# Antibody substitutions against macrophage mannose receptor 1

The target is the C-type lectin domain of mouse macrophage mannose receptor 1.

Target sequence: LTGILYQINSKSALTWHQARASCKQQNADLLSVTEIHEQMYLTGLTSSLSSGLWIGLNSLSVRSGWQWAGGSPFRYLNWLPGSPSSEPGKSCVSLNPGKNAKWENLECVQKLGYICK

Starting antibody, numbered sequentially along each chain: VH: EVQLVESGGGLVQPGGSLRLSCAASGFTLDDFMMDWVRQAPGKGLEWVADVHSQVNLKIYNQRFKGRFTLSVDRSKNTLYLQMNSLRAEDTAVYYCARNSDDDAPLLYWGQGTLVTVSS VL: DIQMTQSPSSLSASVGDRVTITCKASQDIDGALAWYQQKPGKAPKLLIYSSYKLETGVPSRFSGSGSGTDFTLTISSLQPEDFATYYCQQALEAPYTFGQGTKVEIK

Folding the sequences together gives this model.
């Protein structure tokens, strides 16, 4: 057992960067999802929620494309159909419980709940 | 109606300390990011720090490294800025501000309180 | 830290003029830019956020544009009440730095 702890902050609305800082101050980072079993668990864990939640996926580095904030390899995909949008400025990613916990890129200054790992 | 009222400013000698207060009304302080911003006389705006007390998030401008600390008294719906080791360059009007629910950063501002650091 | 540079530092204009103020970020801020108006002795007032979104109650003669690093505040037809100092602020990540300000004076 790895002892992975997930913290879901569904009632506090923070920008992506503020959410990440909150996680870091708790010795965690924003959620990374590295494999399907983890995604399935999170889908279940968030199933009673309806609002999007920040996760660690971002494209803030110009040359890196999509990356996890904590440095995990980006290999597993779970995009909402039609995502990621190519629209400029949508560099941060939410997990969407009301859409089967699929991912969508959004403007990083939107204020959402978030998941720490 | 949202209101923010700063207090606690005044004259203090270099090396001294001062605690500023921001009394909030019309909303629960815990629910929002709350900011301090200062403005030296005749100068521009400078971001100092912010806090979201519900998740215990505090972020400081590193320019003030360790000299300023935030605290919140939830029972009084009041934000505090403790300023220590004050220097002449800390002379400024200090504003308390609240973020909005949406993308807007500093939507509501108080009137400011003047801190003067002078021998 | 992300540096915000405003141009010009000051300008003189007549009522009815189109006024343009620019703000440049030292790195990509993803459109996370706010514009504030400040009159002497008063707290700043939010005008524009997210580069282009007009705050409630702000006259439509104010508009914002830009993304990435280059941003513009435009006043399409300057009015007497618009003489003030204007500040941009990047709102992407702390420290949430402001530009040095642009003073708009009546000619």
């Amino acid at each position: 057992l790895t002892g992975i702890l997930y913290q879901i902050n569904s009632k506090s609305a923070l920008t992506w960067h503020q959410a990440r800082a909150s996680c870091k101050q708790q010795n965690a980072d924003l959620l990374s999802v590295t494999e399907i079993h983890e995604q399935m668990y999170l889908t279940g864990l968030t199933s009673s929620l309806s609002s999007g939640l920040w996760i660690g996926l971002n494209s803030l580095s110009v040359r890196s494309g999509w990356q996890w904030a904590g440095g995990s390899p980006f290999r597993y995909l779970n995009w909402l159909p039609g995502s990621p949008s190519s629209e400029p400025g949508k560099s941060c990613v939410s997990l969407n419980p009301g859409k089967n916990a699929k991912w969508e890129n959004l403007e990083c200054v939107q204020k959402l709940g978030y998941i720490c790992k | 109606e949202v209101q923010l009222v700063e207090s606690g400013g005044g004259l203090v000698q270099p090396g001294g300390s001062l605690r500023l207060s921001c009394a909030a009304s019309g909303f629960t302080l815990d629910d929002f990011m709350m900011d301090w911003v200062r403005q030296a006389p005749g100068k521009g705006l400078e971001w100092v720090a912010d806090v979201h007390s519900q998740v215990n998030l505090k972020i400081y401008n590193q320019r003030f490294k360790g000299r300023f600390t935030l605290s919140v008294d939830r029972s009084k719906n009041t934000l505090y800025l403790q300023m220590n080791s004050l220097r002449a360059e800390d002379t400024a009007v200090y504003y308390c501000a609240r973020n909005s629910d949406d993308d807007a950063p500093l939507l509501y501002w108080g009137q400011g309180t003047l801190v003067t650091v002078s021998s | 830290d992300i540096q915000m540079t405003q141009s010009p530092s000051s300008l003189s204009a007549s009522v009815g003029d189109r006024v343009t103020i620019t703000c440049k970020a030292s790195q990509d801020i993803d459109g996370a830019l706010a514009w504030y108006q400040q009159k002497p002795g008063k707290a700043p007032k939010l005008l524009i956020y997210s580069s282009y979104k007009l705050e409630t109650g702000v006259p439509s003669r104010f508009s914002g544009s830009g993304s990435g690093t280059d941003f513009t505040l435009t006043i399409s037809s300057l009015q007497p009440e618009d003489f003030a100092t204007y500040y941009c602020q990047q709102a992407l990540e702390a420290p949430y730095t402001f530009g040095q300000g642009t003073k708009v004076e009546i000619k």

Every structure and outcome here is a computed prediction, untested by experiment.

## 1. Heavy 57 and light 32

Problem: Heavy Leu57 packs against the target's helical Gln18, Ala21 and Ser22, while light Ala32 grazes target Val109. What happens with lysine in place of Leu57 and isoleucine in place of Ala32?

Solution: The pair is predicted to destabilize the complex greatly, and no reliable pose emerges. Burying a charge or crowding Val109 could be responsible.

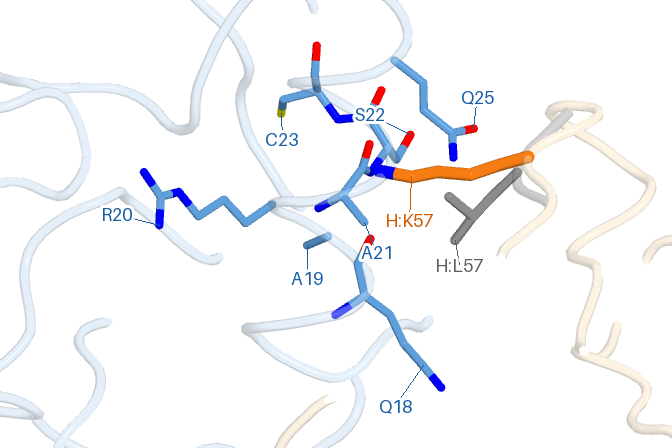
Lysine at heavy 57, overlaid on the earlier pose near target Gln18, Ala21 and Ser22, with the old side chain gray, the new orange and the target blue. Only one of the repeated predictions is pictured each time, with dashes for its possible hydrogen bonds; the text follows the consensus of the predictions, so the two can differ.

## 2. Heavy 57 and 103

Problem: Heavy Leu57 lies on the helix, and heavy Asp103 packs against target Val109, close to the like-charged Glu107. How does methionine in place of each fare?

Solution: Severe destabilization is predicted. The model cannot place the antibody with confidence, so contacts offer no explanation.

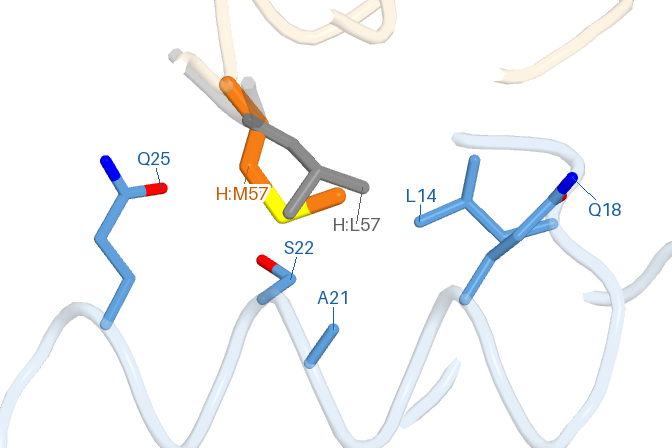
Methionine at heavy 57 near target Gln18, Ala21 and Ser22.

## 3. Light 52 and 92

Problem: Light Tyr52 brushes target Glu107, and light Leu92 rests against target His17. What about serine in place of Tyr52 and histidine in place of Leu92?

Solution: The predicted complex is far less stable, its pose uncertain. Both substitutions give up hydrophobic surface, which may matter.

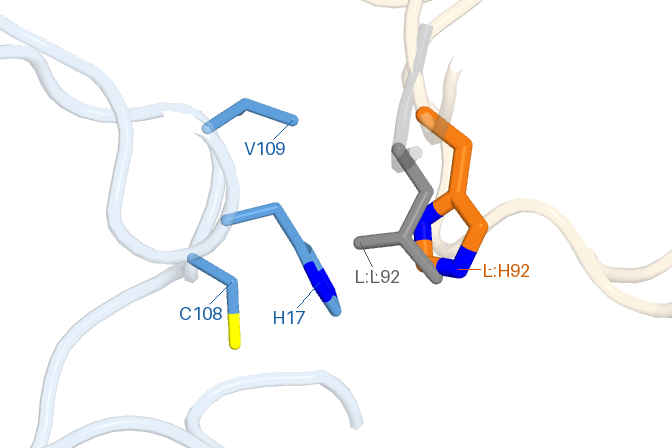
Histidine at light 92 near target His17.

## 4. Heavy 100 and light 30

Problem: Heavy Ser100 makes a backbone hydrogen bond to target Lys111. Light Asp30 touches target Gly89 and hydrogen-bonds to Ser91. What follows from valine in place of Ser100 and glutamate in place of Asp30?

Solution: These are predicted to destabilize the complex sharply, leaving no trustworthy pose. Branched valine might distort its loop, or glutamate might overreach Ser91.

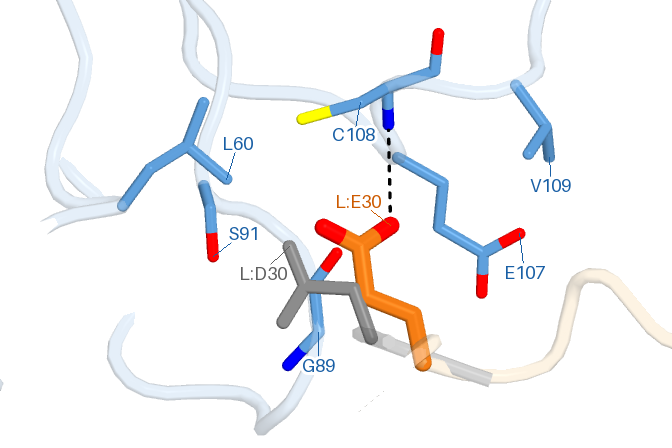
Glutamate at light 30 near target Gly89 and Ser91.

## 5. Heavy 57 and 59

Problem: Beside heavy Leu57 on the helix, heavy Ile59 skims target Ala21 and Gln25. What do isoleucine in place of Leu57 and tyrosine in place of Ile59 do?

Solution: Predicted stability falls steeply, and the pose is again unresolved. Leucine's shape may suit this helix, although each replacement has come with a second substitution.

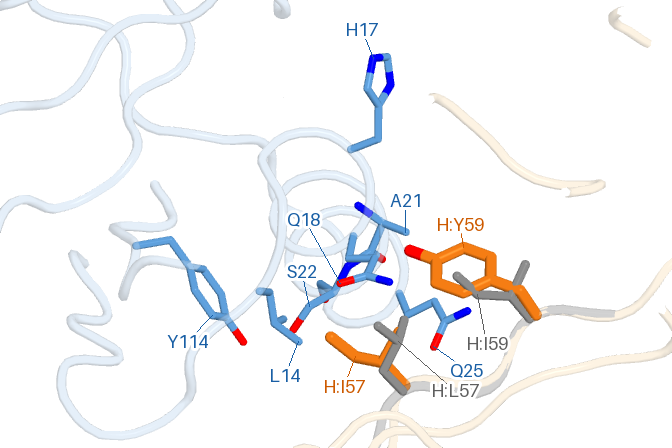
Isoleucine at heavy 57 and tyrosine at heavy 59, overlaid on the earlier pose near target Ala21 and Gln25.

## 6. Heavy 56 and 59

Problem: Heavy Asn56 just reaches target Gln25, and heavy Ile59 skims Ala21 and Gln25. How about alanine in place of Asn56 and valine in place of Ile59?

Solution: The pair is predicted to destabilize the complex, so the starting antibody remains the best design so far. Both smaller residues still brush Gln25, but Val59 misses Ala21, perhaps leaving the helix less covered.

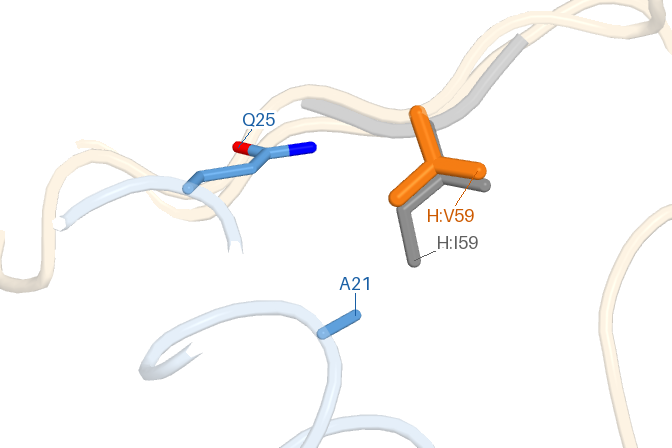
Valine at heavy 59 near target Ala21 and Gln25.

## 7. Heavy 54 and 103

Problem: Heavy Gln54 hydrogen-bonds to target Ser12, and heavy Asp103 sits against Val109, near Glu107. What comes of asparagine in place of Gln54 and serine in place of Asp103?

Solution: Together they are predicted to stabilize the complex, and both carry forward. Asn54 loses the hydrogen bond, while Ser103 keeps the Val109 packing without a negative charge. Relief of repulsion is plausible, but methionine also removed that charge in design 2, so size or the accompanying substitution probably matters too.

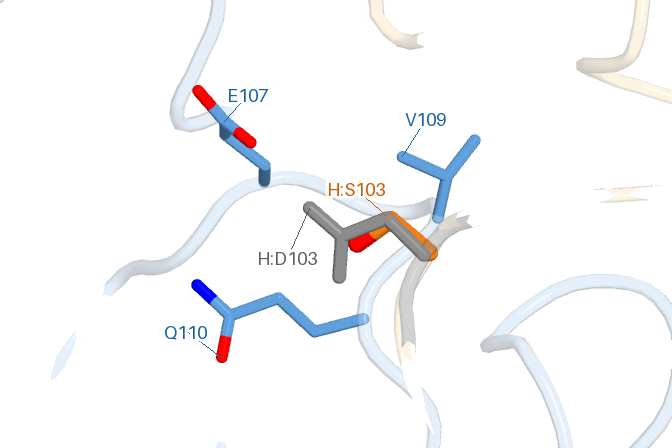
Serine at heavy 103 near target Glu107 and Val109.

## 8. Light 50 and 91

Problem: Light Ser50 and Ala91 each touch target Val109 faintly. What happens with methionine in place of Ser50 and leucine in place of Ala91?

Solution: Against the best design so far, the predicted destabilization is large. Met50 packs against Glu107 and Val109, while Leu91 still only grazes Val109. The contacts don't explain the loss, though extra bulk might disturb neighboring loops.

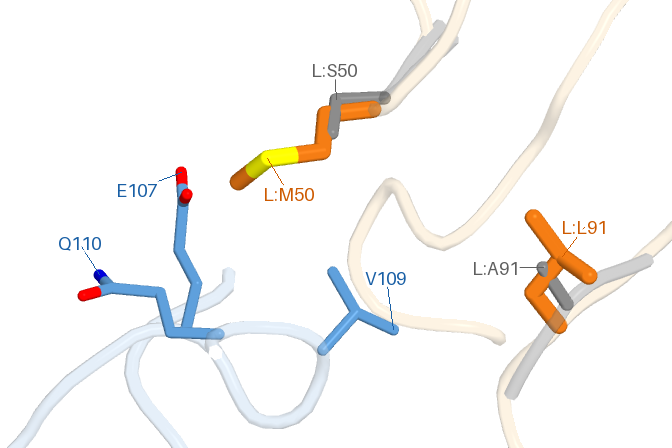
Methionine at light 50 and leucine at light 91 near target Glu107 and Val109.

## 9. Heavy 52 and 99

Problem: Heavy His52 leans on target Leu14, and heavy Asn99 hydrogen-bonds to target Lys111. How do leucine in place of His52 and isoleucine in place of Asn99 fare?

Solution: They are predicted to destabilize the complex greatly, with no dependable pose. Isoleucine's side chain cannot accept a hydrogen bond from Lys111, which may contribute.

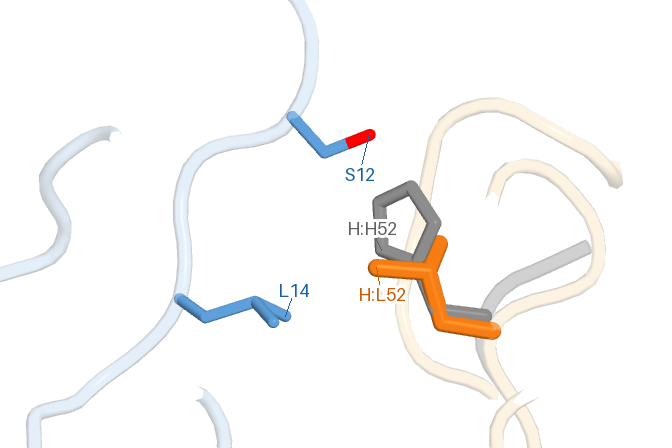
Leucine at heavy 52 near target Ser12 and Leu14.

## 10. Heavy 99 and 102

Problem: Heavy Asn99 and the backbone of heavy Asp102 hydrogen-bond to target Lys111 in the starting antibody. What about glutamine in place of Asn99 and lysine in place of Asp102?

Solution: Stabilization is predicted, and both join the best design so far. Gln99 bonds to target Gln18 as well as Lys111, while Lys102 only brushes Val109, Gln110 and Lys111. The longer amide's reach may outweigh the lost backbone bond, though neither substitution is tested alone.

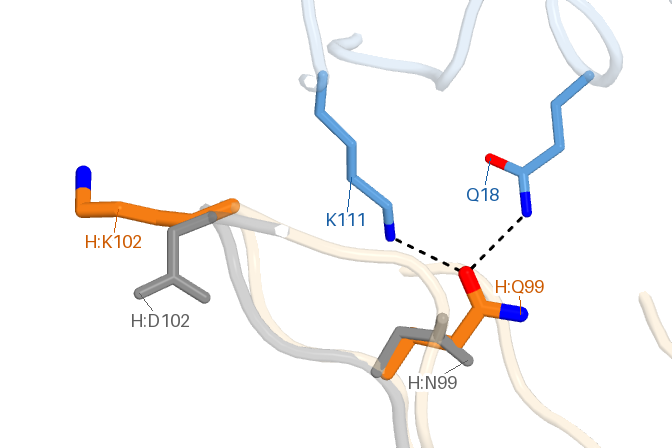
Glutamine at heavy 99 and lysine at heavy 102 near target Gln18 and Lys111.

## 11. Heavy 101 and light 92

Problem: Heavy Asp101 grazes target Lys111. Light Leu92 packs against target His17 and bonds to it through the backbone. What do glutamine in place of Asp101 and lysine in place of Leu92 do?

Solution: Predicted stability is essentially unchanged, and neither is kept. Gln101 brushes Ala13 and Lys111. Lys92 loses the bond but retains the packing, probably through its long hydrocarbon stem.

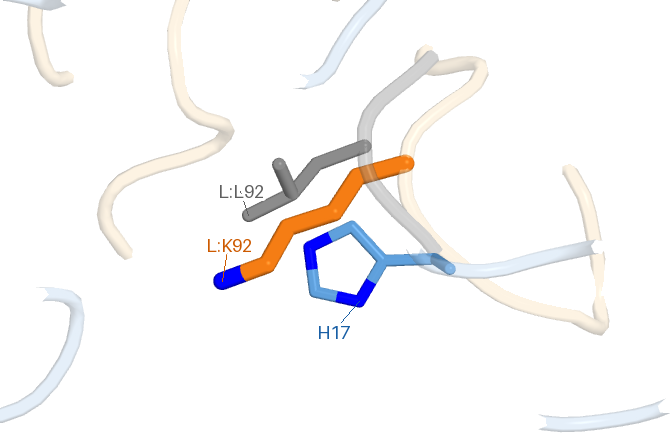
Lysine at light 92 near target His17.

## 12. Heavy 102 and 104

Problem: Heavy Lys102 skims target Val109, Gln110 and Lys111, and heavy Ala104 skims Thr15, Gln18, Val109 and Lys111. What follows from valine in place of Lys102 and histidine in place of Ala104?

Solution: This pair is predicted to destabilize the complex. Val102 gains a backbone-to-backbone hydrogen bond with Lys111, while His104 touches only what alanine did. The cause is unclear, though the ring may fit poorly.

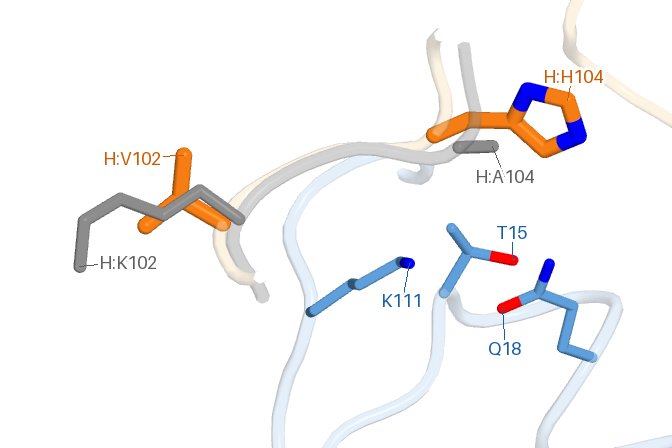
Valine at heavy 102 and histidine at heavy 104 near target Thr15, Gln18 and Lys111.

## 13. Heavy 52 and 55

Problem: Heavy His52 packs against target Leu14, and heavy Val55 brushes Ser12, Leu14, Ser22 and Tyr114. How about leucine in place of His52 and histidine in place of Val55?

Solution: The predicted complex is less stable. Leu52 packs against Ser12 and Leu14, and His55 against Asn9, Ser12 and Tyr114, also hydrogen-bonding to Tyr114. Losses elsewhere may outweigh this: heavy Met33 leaves Leu14, and light Asp30 releases Ser91.

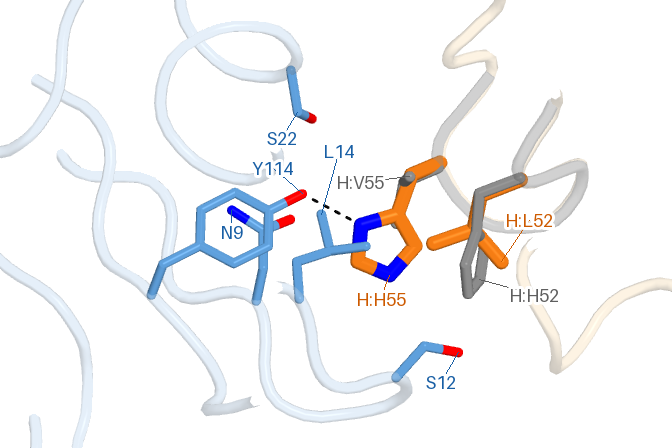
Leucine at heavy 52 and histidine at heavy 55 near target Ser12, Leu14 and Tyr114.

## 14. Light 30 and 31

Problem: Light Asp30 touches target Gly89 and hydrogen-bonds to Ser91, while light Gly31 makes no steady contact. What happens with leucine in place of Asp30 and valine in place of Gly31?

Solution: They are predicted to stabilize the complex, and both are kept. Leu30 packs against target Leu60 and Cys108, Val31 covers Val109, and light Tyr52 gains a hydrogen bond to Glu107. Burying this hydrophobic patch likely repays the lost Ser91 bond.

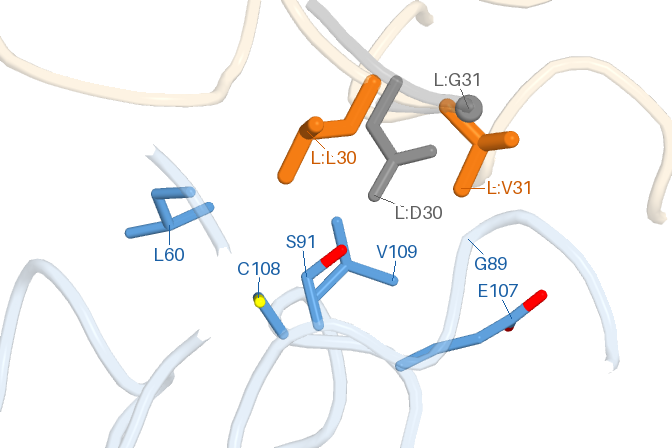
Leucine at light 30 and valine at light 31 near target Leu60, Cys108 and Val109.

## What this target wants

Design 14 is the best overall, combining heavy Asn54, Gln99, Lys102 and Ser103 with light Leu30 and Val31. Its predicted complex is much more stable than the starting one.

Final antibody: VH: EVQLVESGGGLVQPGGSLRLSCAASGFTLDDFMMDWVRQAPGKGLEWVADVHSNVNLKIYNQRFKGRFTLSVDRSKNTLYLQMNSLRAEDTAVYYCARQSDKSAPLLYWGQGTLVTVSS VL: DIQMTQSPSSLSASVGDRVTITCKASQDILVALAWYQQKPGKAPKLLIYSSYKLETGVPSRFSGSGSGTDFTLTISSLQPEDFATYYCQQALEAPYTFGQGTKVEIK

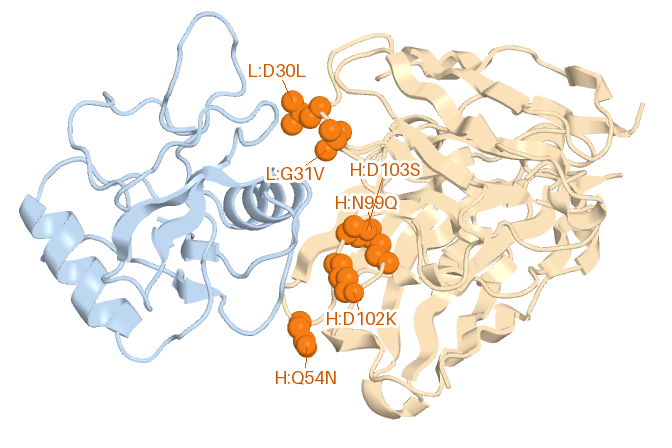
The final complex, with the target pale blue, the antibody pale orange and the substituted side chains as orange spheres.

The predictions favor hydrophobic side chains on the target's helix and nearby loops: heavy Met33 on Leu14 and Gln18, heavy Leu57 on Ala21, Ser22 and Gln25, light Leu92 on His17, and light Leu30 and Val31 on Leu60, Cys108 and Val109.

They also favor a long amide at heavy 99 linking target Gln18 and Lys111, with backbone bonds from heavy Ser100 and Ser103 to Lys111 and from heavy Lys58 to Gln25. Target Glu107 suits a hydrogen-bond donor and a positive charge, supplied by light Tyr52 and a salt bridge from light Lys53.

Judging from paired substitutions, the predictions disfavor an acid at heavy 103, replacing heavy Leu57 or His52, and adding bulk at light 32, 50 and 91 or heavy 104.